# Side-chain substitutions in a minibinder against glycine cleavage system H protein

The bacterial glycine cleavage system H protein is strongly acidic, and the site considered here mixes carboxylates with exposed nonpolar side chains across strands, loops and helices. The chemical problem is that covering nonpolar surface is generally favorable, whereas stripping water from the charged groups beside it is costly.

Target sequence: MNIPADLRYTKDHEWVRLENGVATIGITDYAQGELGDIVFVEMDVAEGDEVEAEAAFGTVEAVKTVSELFAPLAGTVESINEDLEDAPETVNSAPYGDGWMIRITTDDDGSGLMSAEEYAHMIGADS

Starting minibinder, 89 residues: SRERELRREEKEARFAFHFALVERFPEGEVDIREIHRAARRLSLEGQARMYRRAHARVREVEPGADEEAARELARAIREIIEEELARAR

The two are predicted to dock like this:
Amino acid sequence: MNIPADLRYTKDHEWVRLENGVATIGITDYAQGELGDIVFVEMDVAEGDEVEAEAAFGTVEAVKTVSELFAPLAGTVESINEDLEDAPETVNSAPYGDGWMIRITTDDDGSGLMSAEEYAHMIGADS
Amino acid sequence: SRERELRREEKEARFAFHFALVERFPEGEVDIREIHRAARRLSLEGQARMYRRAHARVREVEPGADEEAARELARAIREIIEEELARAR
């Protein structure tokens, strides 16, 4: 199970990559594995929208379940990964790469989010 | 707005279709990703109609149906999509 050390994490299984005031957000390898095959991704926000931390920004639909997506940080939506409309399976195959979901601009430095070690402990993946 | 209403209608129809399909064919016997990709060729209103029609058709299949029924259903859904595309012309 892949939990990149340079990312921050939420209790709802979102990851955050912070670079130059921009947070790239998706779901973890653990989450995509628990959900199974993803068949539809819906974003409920658009470029320029403001989002609050923990607010729902979209939905992931897997074969047997549906899960809401929650913003890890407050900010302004910079971009949405539109490729997921045609290729939702990318969330399964590359959750930390091409399977990213939204990017937001934010003043938050992510210090309130879990480290990779804390997240691994939470999901029972630590040794 | 009218767009928000259509979005909600499409989502409700898509979910109803999704869960009815999985109840009958949980092992992926019908390729739901292909259906979603094909449906995106339609307008939002067309997608809502297509998913409602597809859902009604799925309900005609008994839970526990075999692979032949899955193929017949997939063909029927593709026909619904093509009919909706033709209506848009």

All structures and outcomes described here are predictions from a model, and none has been checked by experiment. Each variant is built on and compared with the current lead. Initially this is the starting design, which has no reliably predicted position on the target.

## Arg33→Pro

Arg33→Pro, in binder helix 2, reduces predicted binding. Neither the starting design nor the variant can be placed with confidence, so contacts offer no explanation. The starting design remains the current lead.

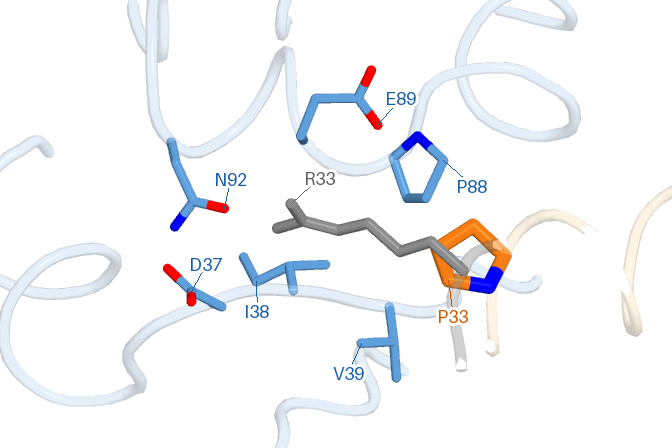
Arg33→Pro near target Asp37, Ile38 and Val39, with the old side chain in gray, the new one in orange and target residues in blue. Each close-up shows one of several predicted models, with close polar atoms joined by dashes; the description keeps to bonds found in a majority of the models.

## Glu10→Arg + His36→Phe + Ser43→Asp

With Glu10→Arg + His36→Phe + Ser43→Asp, predicted binding is improved, and a defined complex emerges. Arg10, in binder helix 1, lies against target Phe40 and forms salt bridges with target Glu42 and Glu85. Phe36, in helix 2, covers target Val39, Phe40 and Glu61. Asp43, in a binder loop, makes no persistent contact.

Reversing a negative charge beside carboxylates and placing a nonpolar ring on a hydrophobic patch are both plausible gains, but this variant cannot apportion the credit. All three substitutions are carried forward.

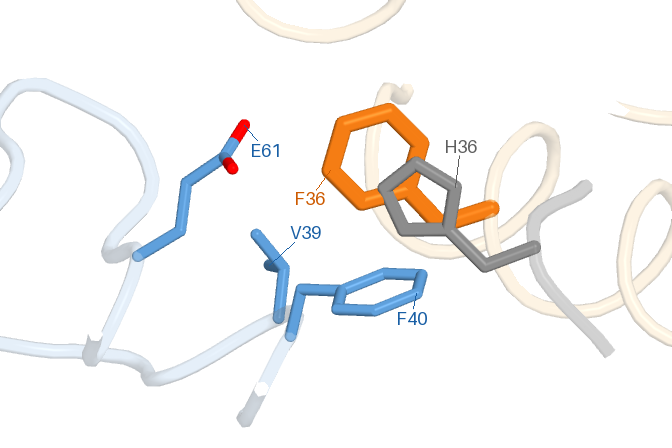
His36→Phe with target Val39, Phe40 and Glu61.

## Arg33→Glu

Arg33→Glu reduces predicted binding. In the current lead, binder Arg33 pairs with target Asp37 and touches target Val39, whereas the variant has no dependable placement. Glutamate probably turns an attraction into a repulsion, and it is not retained.

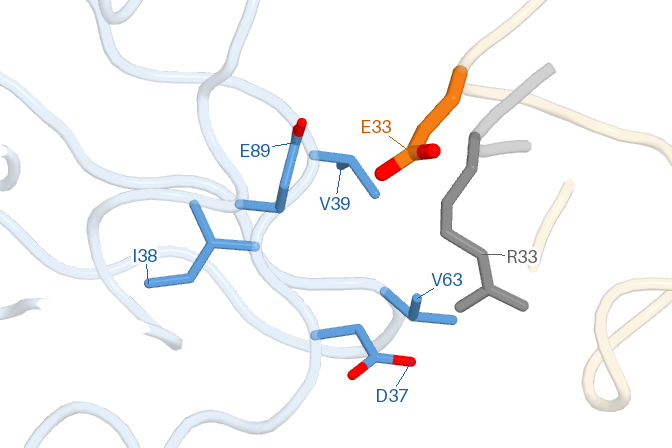
Arg33→Glu with target Asp37, Ile38, Val39, Val63 and Glu89.

## Arg33→Tyr

For Arg33→Tyr, predicted binding is reduced. Tyrosine gives up the salt bridge to target Asp37, hydrogen-bonds to the backbone of target Ile38, and rests against that residue and target Val39. Elsewhere, binder Val22 and Ile32 reach target Lys64 and Val39, respectively, but binder Arg7 loses its salt bridge to target Glu42 and binder Arg10 leaves target Phe40. The losses appear to outweigh the added packing, and the current lead stands.

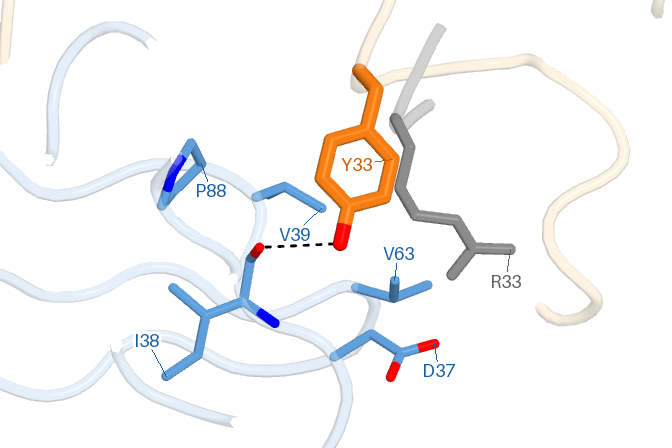
Arg33→Tyr with target Asp37, Ile38, Val39, Val63 and Pro88.

## Arg4→Pro

Arg4→Pro, early in binder helix 1, reduces predicted binding and is discarded. The salt bridge to target Asp49 disappears with nothing in its place, and binder Arg10 no longer lies against target Phe40. Besides removing a favorable charge, proline may disturb the beginning of the helix.

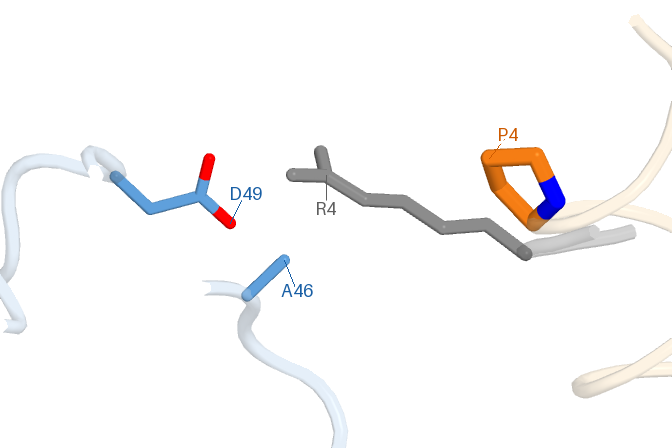
Arg4→Pro with target Ala46 and Asp49.

## His18→Lys

His18→Lys, in binder helix 1, leaves predicted binding essentially unchanged. Both side chains fit against target Glu61 and Val63 and hydrogen-bond to the Val63 backbone. Lysine trades the hydrogen bond to target Glu61 for one to the backbone of target Ala62.

Binder Val22, Ile32 and Arg33 gain contacts with target Val63, Val39 and Ile38, respectively, while binder Arg4, Arg10 and Lys11 lose theirs with target Asp49, Phe40 and Thr59. These shifts seem to cancel, suggesting that another hydrogen-bond donor can serve here. The current lead keeps histidine.

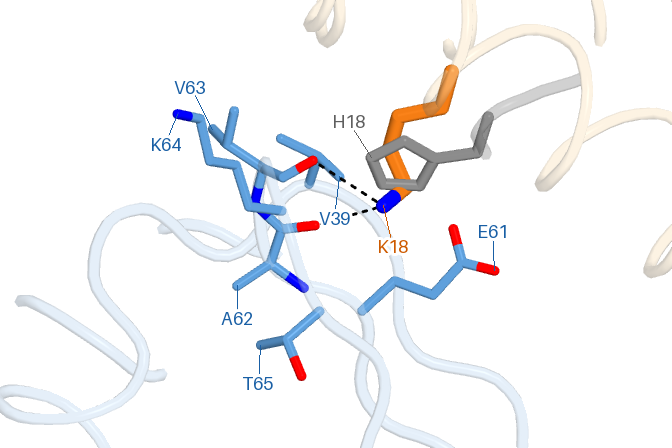
His18→Lys with target Glu61, Ala62, Val63 and their neighbors.

## Arg4→Tyr + Lys11→Leu + Phe36→Leu

Together, Arg4→Tyr + Lys11→Leu + Phe36→Leu greatly reduce predicted binding, and the complex becomes ill defined. In helix 1, binder Arg4 and Lys11 normally form salt bridges with target Asp49 and Asp44, respectively, and the lysine also touches target Thr59. The variant removes both charges along with the ring covering target Val39, Phe40 and Glu61. Any of these losses could contribute, and the set is dropped.

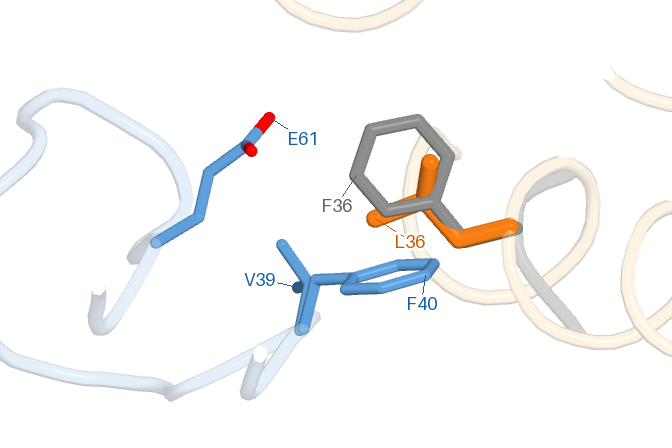
Phe36→Leu with target Val39, Phe40 and Glu61, the variant being superimposed on the earlier design's pose.

## Arg7→Tyr + Arg14→Tyr + Tyr51→Ile

With Arg7→Tyr + Arg14→Tyr + Tyr51→Ile, predicted binding is sharply reduced, and no reliable arrangement is found. In the current lead, binder Arg7 and Arg14 both reach from helix 1 to pair with target Glu42. Arg14 also bridges to target Glu61 and lies on target Phe40, which binder Tyr51 in helix 3 only grazes. Loss of the arginines is the likelier cause, although the effects are not separated. None of the substitutions is kept.

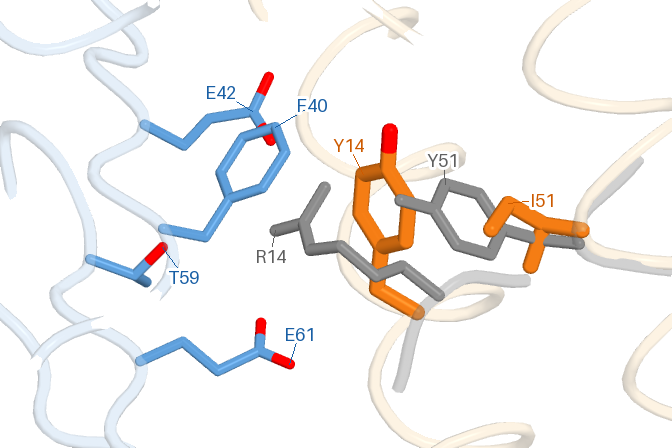
Arg14→Tyr + Tyr51→Ile, superimposed on the earlier design's pose, with target Phe40, Glu42, Thr59 and Glu61.

## Phe36→Glu

Phe36→Glu strongly reduces predicted binding, leaving the binder without a settled position. A carboxylate is poorly suited to replace the ring against target Val39 and Phe40, and it would probably repel target Glu61. Phenylalanine stays.

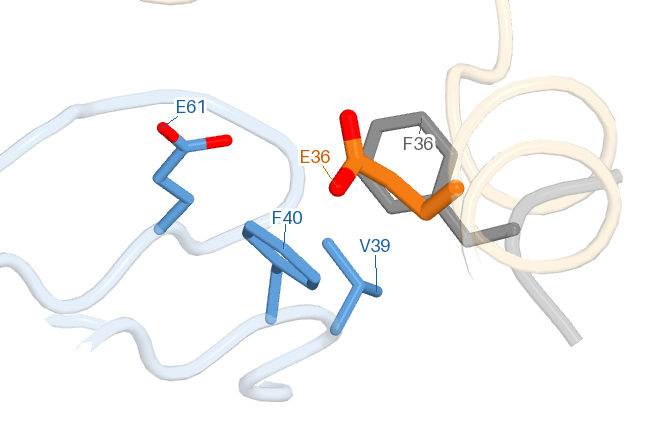
Phe36→Glu with target Val39, Phe40 and Glu61.

## Gln47→Lys

After Gln47→Lys, in binder helix 3, predicted binding is reduced. Glutamine merely brushes target Phe40, and lysine finds no lasting partner. Binder Arg4, Arg7 and Arg10 meanwhile lose contact with target Asp49, Glu42 and Phe40, respectively, which suggests an indirect effect on the seating of helix 1. Extra positive charge is thus not automatically helpful against an acidic target, and glutamine is retained.

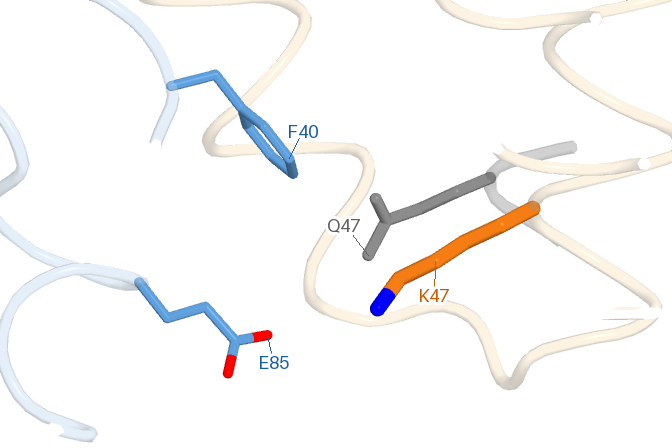
Gln47→Lys with target Phe40 and Glu85.

## Arg10→Glu

Arg10→Glu, a return to the starting residue, greatly reduces predicted binding. Arginine contacts target Phe40 and pairs with target Glu42 and Glu85, whereas glutamate presumably repels these acids, and the binder's placement becomes uncertain. This reversal isolates Arg10 as an important part of the earlier triple substitution, and it remains in the current lead.

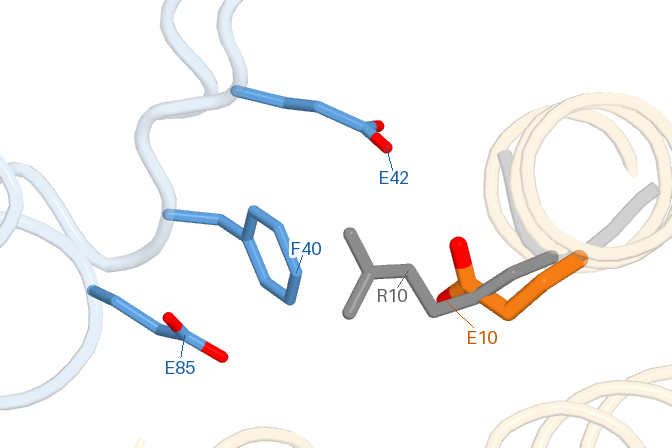
Arg10→Glu with target Phe40, Glu42 and Glu85.

## Arg14→His

Arg14→His causes a large reduction in predicted binding, and no well-defined complex remains. Histidine is shorter than arginine and mostly neutral, so it probably cannot link target Glu42 and Glu61 while resting on target Phe40. Binder Arg14 matters in its own right and is kept.

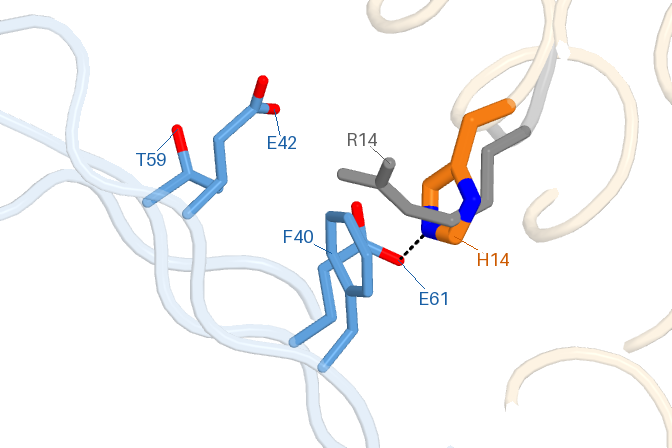
Arg14→His with target Phe40, Glu42, Thr59 and Glu61.

## Arg33→Pro in the Arg10, Phe36, Asp43 background

In this background, Arg33→Pro greatly improves predicted binding and is carried forward. Proline forfeits the salt bridge to target Asp37 but keeps contact with target Val39 and adds target Val63. Binder Lys11 shifts its packing from target Thr59 to Glu42, and binder Arg7 loses its salt bridge to that glutamate.

A compact nonpolar ring may fit against these valines better than arginine, glutamate or bulky tyrosine. The same substitution is unfavorable in the starting design, so its benefit appears to require an interface that already holds the binder in place.

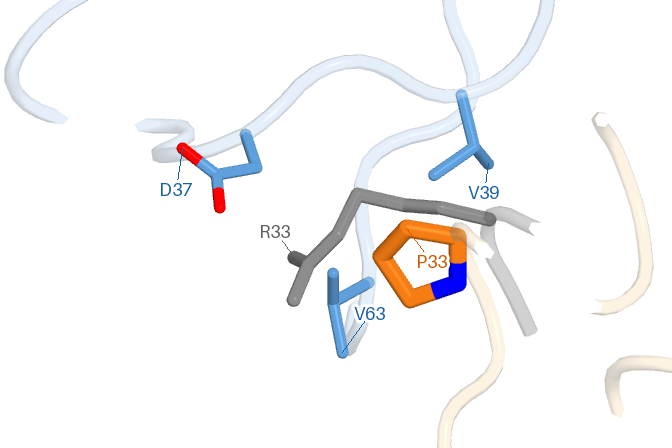
Arg33→Pro with target Asp37, Val39 and Val63.

## Tyr51→Phe

Tyr51→Phe improves predicted binding and joins the current lead. Neither residue at this helix 3 position touches the target consistently, so contacts do not explain the gain. Removing the hydroxyl might alter packing within the binder.

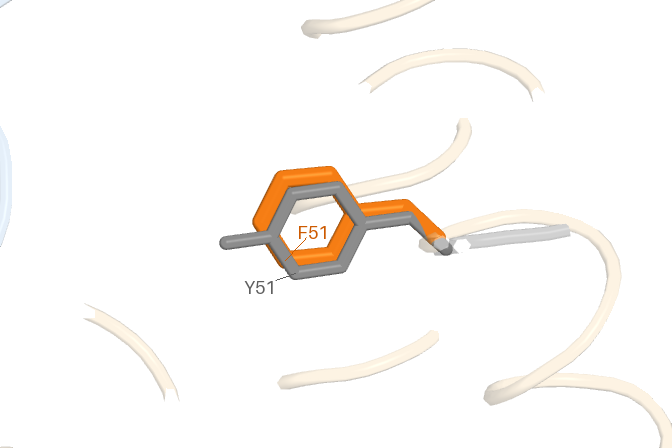
Tyr51→Phe, with no target residue near enough to be drawn.

## Arg10→Met

With Arg10→Met, predicted binding is reduced. Methionine preserves contact with target Phe40 but cannot form the salt bridges to target Glu42 and Glu85. Taken with the larger penalty for glutamate, this suggests that packing does part of the work here and positive charge adds to it. Arginine is retained.

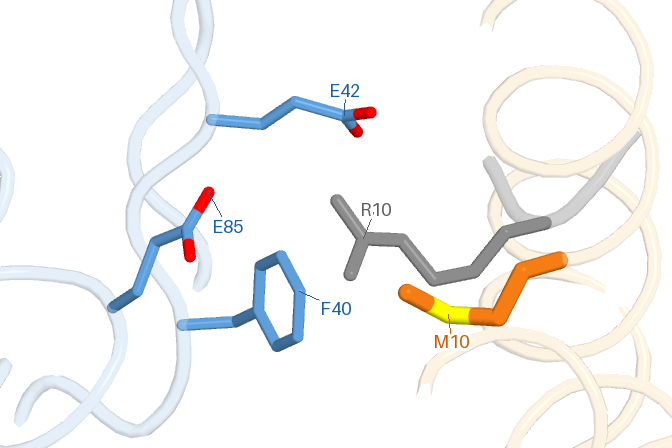
Arg10→Met with target Phe40, Glu42 and Glu85.

## His18→Phe

His18→Phe sharply reduces predicted binding and is not adopted. The ring still meets target Glu61 and Val63 and extends to target Lys64 and Val66, while binder Ile32 gains contact with target Val39. However, the hydrogen bonds to target Glu61 and to the backbone of target Ala62 and Val63 vanish. Since lysine is tolerated in an earlier lead, the likely cost is covering polar groups without supplying a donor.

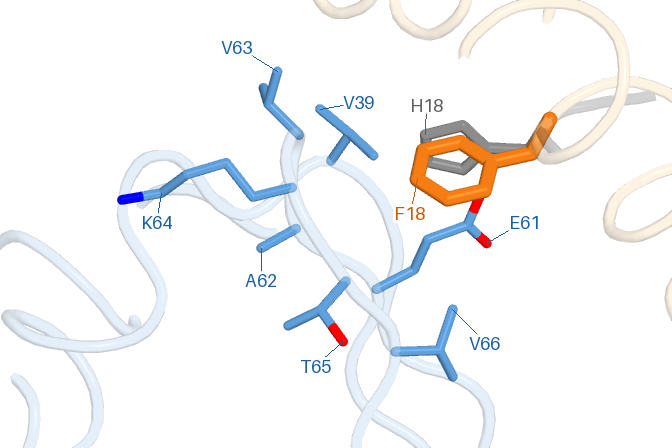
His18→Phe with target Val39 and the segment from Glu61 to Val66.

## Glu10→Arg + Arg33→Pro + His36→Phe + Ser43→Asp + Tyr51→Phe

The best design overall carries these five substitutions, and its predicted binding is greatly improved over the start.

Final sequence: SRERELRRERKEARFAFHFALVERFPEGEVDIPEIFRAARRLDLEGQARMFRRAHARVREVEPGADEEAARELARAIREIIEEELARAR

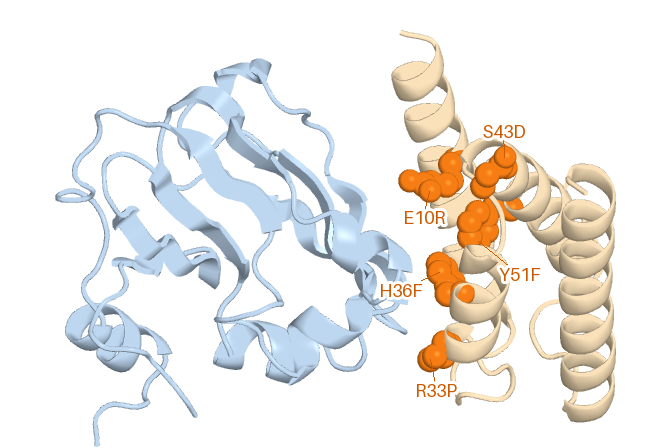
The whole final complex, with the target in pale blue, the binder in pale orange and the side chains that differ from the start as orange spheres.

## What the target wants from a binder

The predictions favor long cationic side chains along binder helix 1, placed against specific carboxylates: Arg10 at target Glu42 and Glu85, Arg14 at target Glu42 and Glu61, and Lys11, never varied alone, at target Asp44. Binder position 18 favors a hydrogen-bond donor, histidine or lysine, facing the backbone of target Ala62 and Val63.

On helix 2, they favor nonpolar shapes, with binder Phe36 over target Val39 and Phe40 and, once the interface is established, compact Pro33 against target Val39 and Val63. Away from the interface, binder position 51 favors phenylalanine over tyrosine. Modelled but unprobed contacts complete the site: binder Phe15 and Phe19 meet target Val66, the backbone of binder Pro26 hydrogen-bonds to target Lys64, and binder Arg40 bonds to the backbone of target Val39 and Asp86.

The predictions argue against acidic residues at binder positions 10, 33 and 36, against replacing Arg4, Arg10 or Arg14 with neutral residues, and against adding positive charge where it finds no partner. They also disfavor trading the hydrogen bonds at position 18 for broader nonpolar contact.